# Fitting an antibody to the J domain of DNAJC21

This site on the J domain of human DnaJ homolog subfamily C member 21 poses a mixed chemical problem. Its helices expose aromatic and aliphatic side chains among lysines, arginine and acidic residues, so a binder has to cover nonpolar surface without leaving nearby charges deprived of water or a partner. The binder here is an antibody Fv, and a script chooses its edits, applying each step to the running best. All structures and effects on binding are computed predictions, not measurements.

Target: CHYEALGVRRDASEEELKKAYRKLALKWHPDKNLDNAAEAAEQFKLIQAAYDVLSDPQERAWYDNHR

Starting Fv: VH: EVQLVQSGAEVKKPGSSVKVSCKASGGSFDDYAFSWVRQAPGQGLEWMGGIAPFFGTTNYAQKFQGRVTITADESTSTAYMELSSLRSEDTAVYYCARADSIWLWGFDSWGQGTLVTVSS VL: NFMLTQPHSVSESPGKTVTISCTRSSGNIGIVYVYWYQQRPGSAPTTVIYRDNKRPSGVPDRFSGSIDSSSNSASLTISGLKTEDEADYYCQSYDASTNVLVFGGGTKLTVL

In silico complex, binder last:
């Protein structure tokens, strides 16, 4: 679930989604995770995929209607 | 829809520096990373380095470490690349490219290219 | 760093299918993303595949990308070849251990 990937509720606002994404991007920053680079890359891919869907109003509407 | 518009062609003497600009439109500047990629005549694409404005970090290819400086000005949505101690083998087309995310994975948009000619 | 190896050139007739390989020399290609760029003569590159297998808007669905973990490679497949597909094609990936980008050497596609 994309909402779970970002750690937000289904009713998260656009502002809340952006804040959650940026917080997770900082946590999994590649330069700060050199000792677990593979895991950091996987987590970054997950949060990016979630944000791509949820930050686009049309994609988000489709996703919400097909879960 | 993203557009990346680069500064015009330059002719430089060996030993000098060049600074190429790349103005981005059509998106929030700090939501994306930016890279510089060059192509010498008849050659392939070569990554020089990139900047991730949100993180405030730059990364450089080993070959260019110490000669290249990549910066960004968020207020004008412009990325810059400065290459110093120019040599004739630095003659190339220099492209800016915008990543498809906040980090330097790969690119969804490319600038038109800037020809830099280094001749004595 | 790892290398991405592509064939120097490939050719095929209009209407046929071509596959361009991109093999990573060390480390797991599947941990990070692979991108594919098309460059026609005299032009800037354009992105035809991003994040392994996705197409940007405006790229025909006859372009596809895939990852094969067993051979540690990525592939660009172009079906229904058209003369306008004649171009150089580059794969690109990311080195997570050093946080740099790596391009393949490029493949010249000729449509005969």
């Amino acid at each position: 679930c994309h909402y779970e990937a970002l750690g937000v509720r289904r009713d998260a606002s656009e502002e809340e989604l952006k804040k959650a994404y940026r917080k997770l991007a900082l946590k999994w920053h590649p330069d700060k995770n050199l000792d677990n680079a593979a895991e950091a890359a996987e987590q970054f891919k997950l949060i990016q995929a979630a944000y791509d869907v949820l930050s686009d109003p049309q994609e988000r509407a489709w996703y919400d209607n097909h879960r | 829809e993203v557009q990346l518009v680069q500064s015009g062609a330059e002719v430089k003497k060996p030993g000098s520096s060049v600074k190429v600009s790349c103005k981005a439109s059509g998106g929030s500047f700090d939501d994306y990373a930016f890279s510089w990629v060059r192509q010498a005549p008849g050659q392939g694409l070569e990554w020089m380095g990139g900047i991730a404005p949100f993180f405030g970090t730059t990364n450089y290819a080993q070959k260019f470490q110490g000669r290249v400086t990549i910066t960004a000005d968020e207020s004008t949505s412009t990325a810059y690349m400065e290459l110093s101690s120019l040599r004739s083998e630095d003659t190339a087309v220099y492209y800016c490219a915008r990543a498809d995310s906040i980090w330097l994975w790969g690119f969804d948009s490319w600038g038109q290219g800037t020809l830099v000619t280094v001749s004595s | 760093n790892f290398m991405l190896t592509q064939p120097h050139s490939v050719s095929e007739s209009p209407g046929k299918t071509v596959t361009i390989s991109c093999t990573r020399s060390s480390g797991n290609i599947g941990i990070v993303y692979v991108y594919w760029y098309q460059q026609r003569p005299g032009s800037a590159p354009t992105t035809v595949i991003y994040r392994d297998n996705k197409r940007p808007s405006g790229v025909p669905d006859r372009f596809s990308g895939s990852i094969d973990s067993s051979s540690n490679s990525a592939s660009l497949t172009i079906s229904g070849l058209k003369t306008e597909d004649e171009a150089d094609y580059y794969c690109q990936s990311y080195d997570a251990s050093t946080n740099v980008l790596v391009f393949g050497g490029g493949t010249k596609l000729t449509v005969l």

Numbering runs sequentially along each chain and follows no antibody scheme.

## CDR-L1 and the heavy-chain nonpolar contacts

Step 1 is light-chain Y33N, replacing a CDR-L1 tyrosine that lies against target Lys45. In the prediction, Y33N appears inconsequential for binding, and the starting design remains the running best. The asparagine only grazes Lys45, but the backbone of light-chain Val32 gains a hydrogen bond to that lysine. This and other small rearrangements may make up for the missing ring.

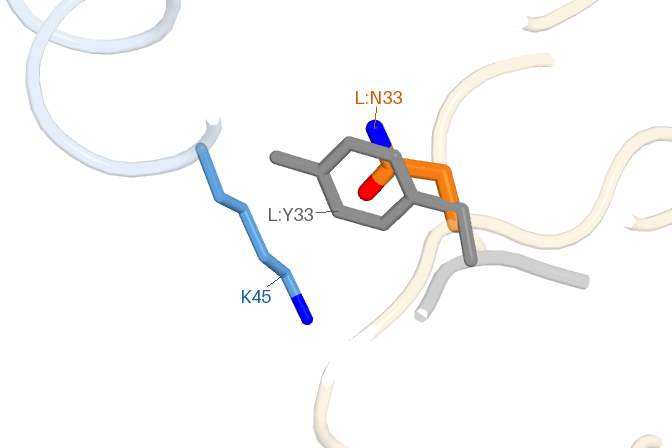
Light-chain Y33N beside target Lys45, with the old side chain gray, the new one orange and the target residue blue. Only one of the repeated predictions is pictured each time, with dashes for its possible hydrogen bonds; the text follows the consensus of the predictions, so the two can differ.

Step 2 is heavy-chain W103L + light-chain I31S. The CDR-H3 tryptophan covers target His29, Pro30 and Phe44, while the CDR-L1 isoleucine touches target Ala38 and hydrogen-bonds through its backbone to target Lys45. With both edits in place, the binder is predicted to match the running best, and neither is kept. Leucine retains Pro30 and Phe44, and serine makes only glancing contacts. Neither large side chain seems essential.

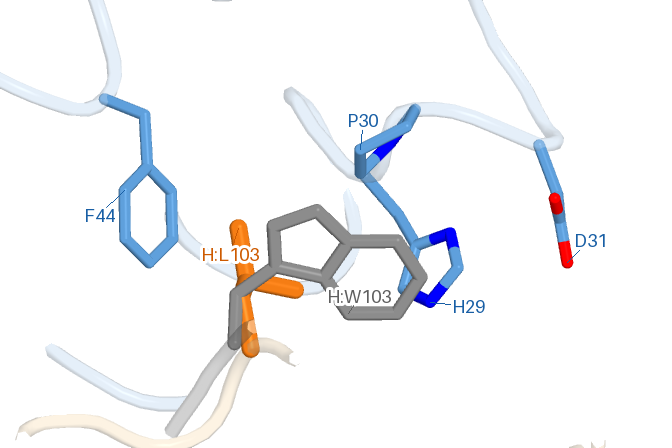
Heavy-chain W103L with target His29, Pro30, Asp31 and Phe44.

Step 3, heavy-chain F55Y, adds a hydroxyl to a CDR-H2 ring resting on target Ala25, Leu26 and His29. The mutant is expected to bind much as the running best does, so phenylalanine stays. Tyrosine keeps those contacts and hydrogen-bonds to the Leu26 backbone, while heavy-chain Phe54 loses its contact with that leucine. Gain and loss may cancel.

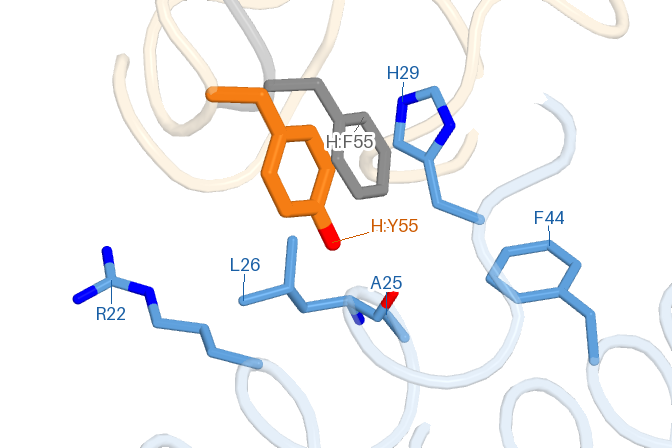
Heavy-chain F55Y among target Arg22, Ala25, Leu26, His29 and Phe44.

Step 4 is heavy-chain I102M, at a CDR-H3 isoleucine touching target Tyr21 and Phe44. Under this variant, the computed interaction is essentially unaffected, and the edit is dropped. Methionine keeps Tyr21 but leaves Phe44, which suggests that this position need not reach both rings.

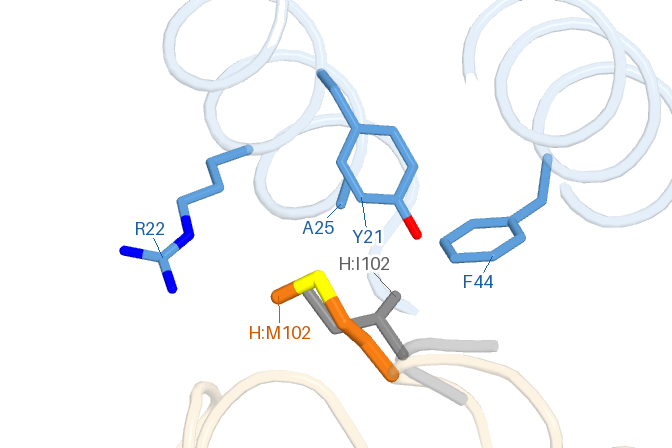
Heavy-chain I102M with target Tyr21, Arg22, Ala25 and Phe44.

Step 5 is heavy-chain W103R + light-chain I31T. It again replaces the tryptophan over target His29, Pro30 and Phe44 and the isoleucine by target Ala38 and Lys45. The pair appears beneficial to predicted binding and enters the running best. Arginine lies along Pro30 and Phe44, while threonine hardly meets the target. These contacts resemble those in step 2 and do not explain the gain. Arginine may offer a nonpolar stem with a tip that stays comfortably in water, but either edit could be responsible.

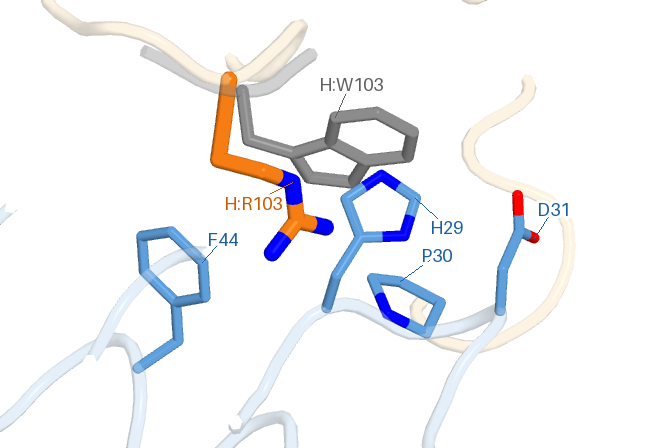
Heavy-chain W103R with target His29, Pro30, Asp31 and Phe44.

Step 6 is heavy-chain I102L + W105Q, both in CDR-H3. The isoleucine contacts target Tyr21 and Phe44, and the tryptophan contacts target Phe44 and Gln48. With these edits in place, the binder is predicted to outbind the running best, and both carry forward. Leucine keeps Tyr21, glutamine has no stable partner at this stage, and heavy-chain Ser101 gains a hydrogen bond to Gln48. Shedding bulk may let the loop settle into that bond, although the two edits' contributions cannot be separated.

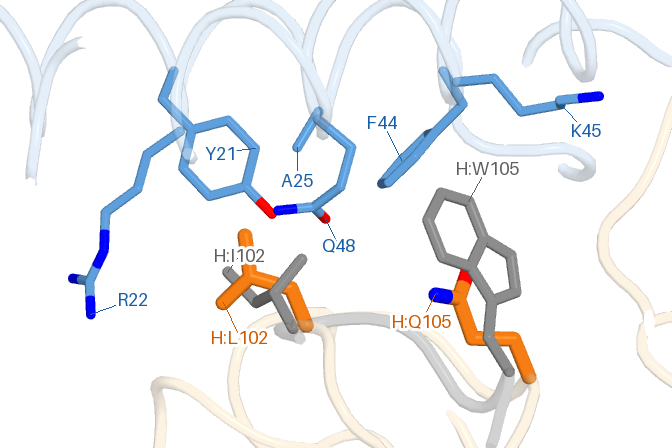
Heavy-chain I102L + W105Q near target Tyr21, Phe44, Lys45 and Gln48.

## CDR-H2, CDR-H3 and their light-chain neighbours

Step 7 is heavy-chain F55N + light-chain V32W. The phenylalanine now touches target Ala25, Leu26, His29 and Phe44, while the CDR-L1 valine skims target Ala41 and Lys45. This mutant is expected to bind far less avidly than the running best and is discarded. The modelled complex is too uncertain for its contacts to be read. Loss of a well-seated aromatic ring, crowding by the tryptophan, or both could be the cause.

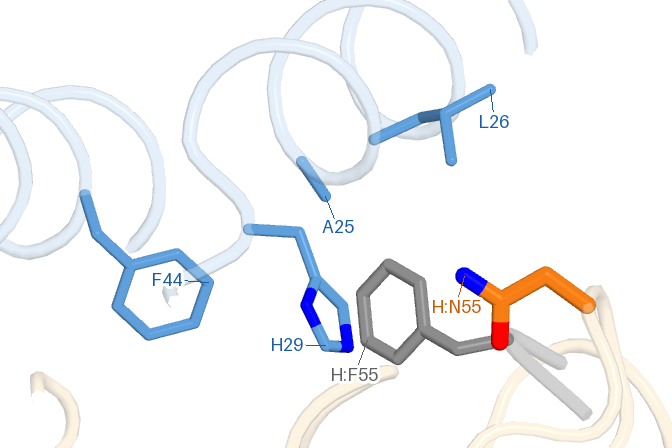
Heavy-chain F55N with target Ala25, Leu26, His29 and Phe44.

Step 8 is heavy-chain R103L + G106N in CDR-H3. The arginine rests on target Pro30 and Phe44, and the glycine has no lasting target contact. Under this variant, the modelled interaction is strongly disfavoured, so the running best stands. Leucine preserves the arginine's contacts and asparagine adds none. Elsewhere, heavy-chain Asp30 loses its salt bridge to target Arg22, and heavy-chain Ser101 loses its bond to target Gln48. The loop may need glycine's backbone freedom, arginine's charge, or both.

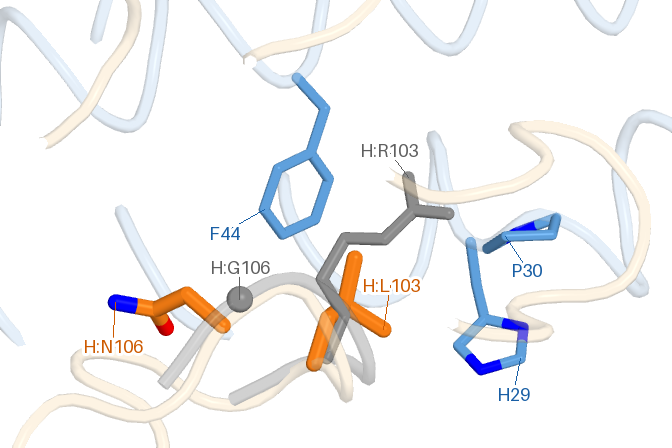
Heavy-chain R103L + G106N with target His29, Pro30 and Phe44.

## The polar rim and the base of CDR-H3

Step 9 is light-chain R51Y + S97L. The CDR-L2 arginine leans on target Gln48 and forms a salt bridge with target Asp52, while the CDR-L3 serine brushes target Pro30 and Ala37. The pair appears detrimental to predicted binding and is not kept. Tyrosine touches both of the arginine's partners and hydrogen-bonds to Gln48, and leucine settles on Ala37. However, the salt bridge is gone and heavy-chain Asp100 now lies near target Asp52. The added packing may not repay this less favourable arrangement of charges.

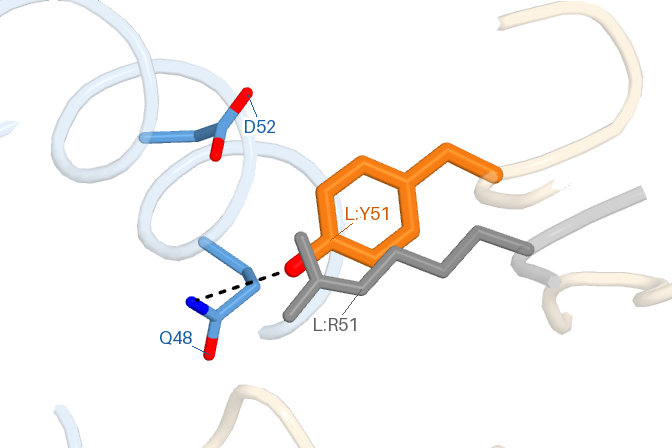
Light-chain R51Y with target Gln48 and Asp52.

Step 10 is heavy-chain A99D, at the base of CDR-H3, where alanine makes no consistent contact with the target. With A99D in place, the binder is predicted to outbind the running best slightly and takes its place. The aspartate also finds no target partner, and the salt bridge from heavy-chain Asp30 to target Arg22 disappears. The contacts leave this small gain unexplained.

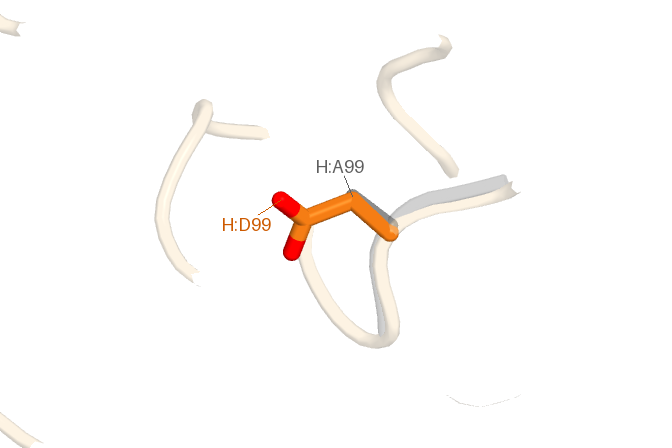
Heavy-chain A99D, with no target residue near enough to draw.

## Around target Lys45, Pro30 and Tyr21

Step 11 is light-chain Y33L + N53S. The tyrosine lies on target Lys45, while the CDR-L2 asparagine has no regular target partner. The mutant is expected to bind far less avidly than the running best and is set aside. Leucine still meets Lys45, and serine stays unengaged. Salt bridges form from heavy-chain Asp30 to target Arg22 and from light-chain Lys54 to target Asp52, while heavy-chain Phe55 leaves target Phe44. These shifts do not readily explain so large a drop, especially as step 1 removes the same tyrosine without evident cost.

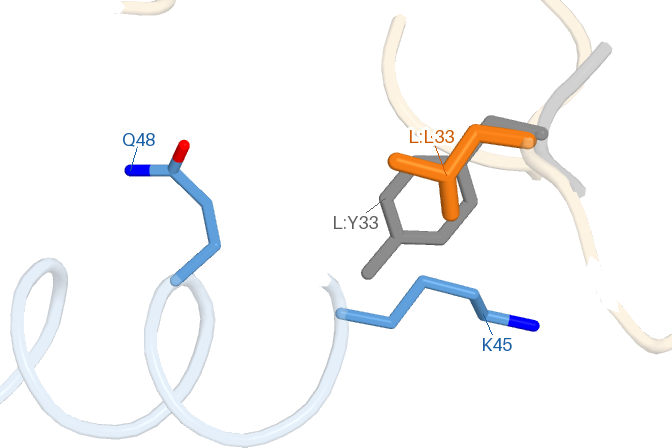
Light-chain Y33L with target Lys45 and Gln48.

Step 12 is heavy-chain R103L + light-chain T31S. The arginine contacts target Pro30 and Phe44, and the threonine grazes target Ala41, Glu42 and Lys45. Under this variant, the computed interaction is disfavoured, and neither edit is kept. Leucine holds Pro30 and Phe44, and serine touches Glu42. However, heavy-chain Asp31 loses its salt bridge to target Lys18, and heavy-chain Ser101 again releases target Gln48. Together with step 8, this hints that arginine helps position the loop, though it is never changed alone.

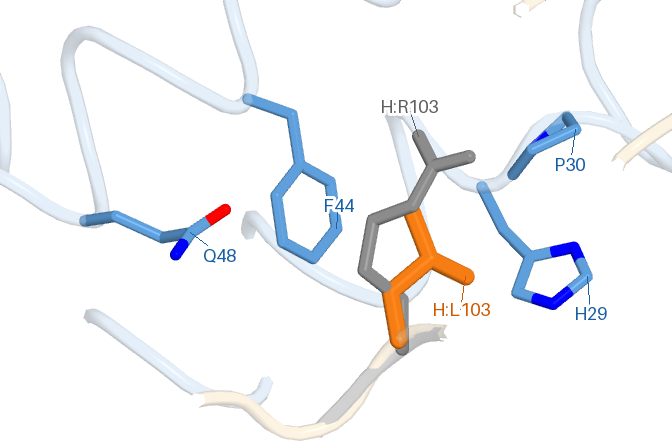
Heavy-chain R103L with target His29, Pro30, Phe44 and Gln48.

Step 13 is heavy-chain L102I + light-chain S97W. The leucine sits on target Tyr21, and the serine lightly touches target Pro30 and Ala37. The pair appears detrimental to modelled binding, leaving the running best unchanged. Isoleucine keeps Tyr21 and tryptophan reaches Ala37. Salt bridges form elsewhere, but heavy-chain Phe54 and Phe55 lose target Leu26 and Phe44, respectively. Either isoleucine's branching or the extra bulk in CDR-L3 may shift how the Fv sits.

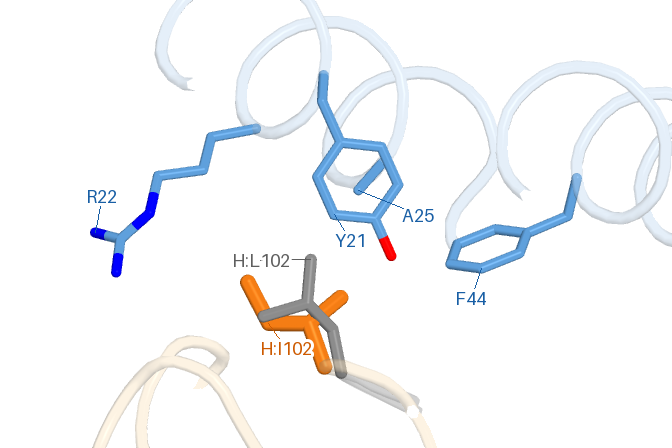
Heavy-chain L102I with target Tyr21, Arg22, Ala25 and Phe44.

Step 14, light-chain Y33W, enlarges the ring lying against target Lys45. The mutant is expected to bind about as well as the running best, so tyrosine stays. Tryptophan keeps Lys45 and hydrogen-bonds to target Gln48, while light-chain Arg51 trades its packing on that glutamine for a bond to its backbone. Heavy-chain Phe55 also leaves target Phe44 here, so that loss alone is unlikely to explain steps 11 and 13.

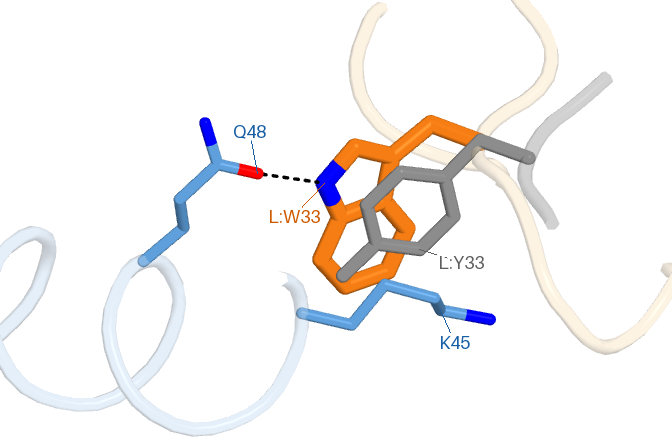
Light-chain Y33W with target Lys45 and Gln48.

## The whole interface

The overall best is the design from step 10, carrying heavy-chain A99D + I102L + W103R + W105Q and light-chain I31T. Its predicted binding is far better than that of the start, and the modelled interface is moderately confident.

Final Fv: VH: EVQLVQSGAEVKKPGSSVKVSCKASGGSFDDYAFSWVRQAPGQGLEWMGGIAPFFGTTNYAQKFQGRVTITADESTSTAYMELSSLRSEDTAVYYCARDDSLRLQGFDSWGQGTLVTVSS VL: NFMLTQPHSVSESPGKTVTISCTRSSGNIGTVYVYWYQQRPGSAPTTVIYRDNKRPSGVPDRFSGSIDSSSNSASLTISGLKTEDEADYYCQSYDASTNVLVFGGGTKLTVL

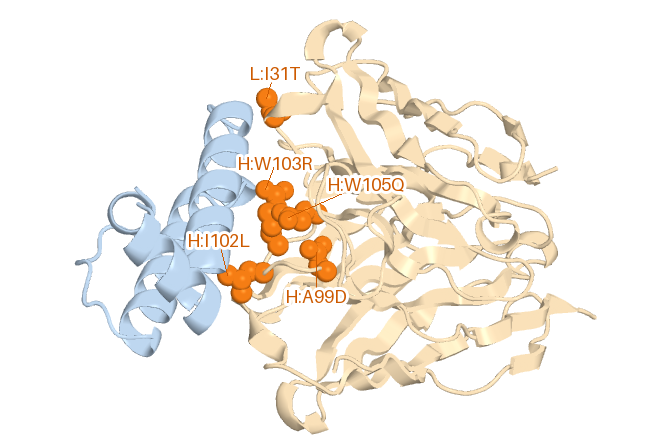
The final complex, with the target pale blue, the binder pale orange and side chains that differ from the start as orange spheres.

The predictions favour a nonpolar centre built from the heavy chain. Its aromatic Phe54 and Phe55 cover the patch around target Leu26, with tyrosine tolerated at 55. Heavy-chain Leu102 supplies an aliphatic contact to target Tyr21, and heavy-chain Arg103 lays a long stem on target Pro30 and Phe44. Tryptophan seems unnecessary at heavy-chain 103 and 105.

Around that centre, the favoured design matches charges and hydrogen bonds. Heavy-chain Asp31 pairs with target Lys18 and Arg22, and light-chain Arg51 pairs with target Asp52. In the final model, heavy-chain Ser101 and Gln105 both hydrogen-bond to target Gln48. Target Lys45 meets the backbone of light-chain Gly30 and the ring of light-chain Tyr33, where asparagine and tryptophan are also tolerated. The salt bridge from heavy-chain Asp30 appears dispensable.

Every predicted setback comes from paired edits, so the blame remains unresolved. The predictions argue most strongly against heavy-chain F55N + light-chain V32W, heavy-chain R103L + G106N, and light-chain Y33L + N53S. More tentatively, they favour keeping arginine at heavy-chain 103, a positive charge at light-chain 51 and a small side chain at light-chain 97.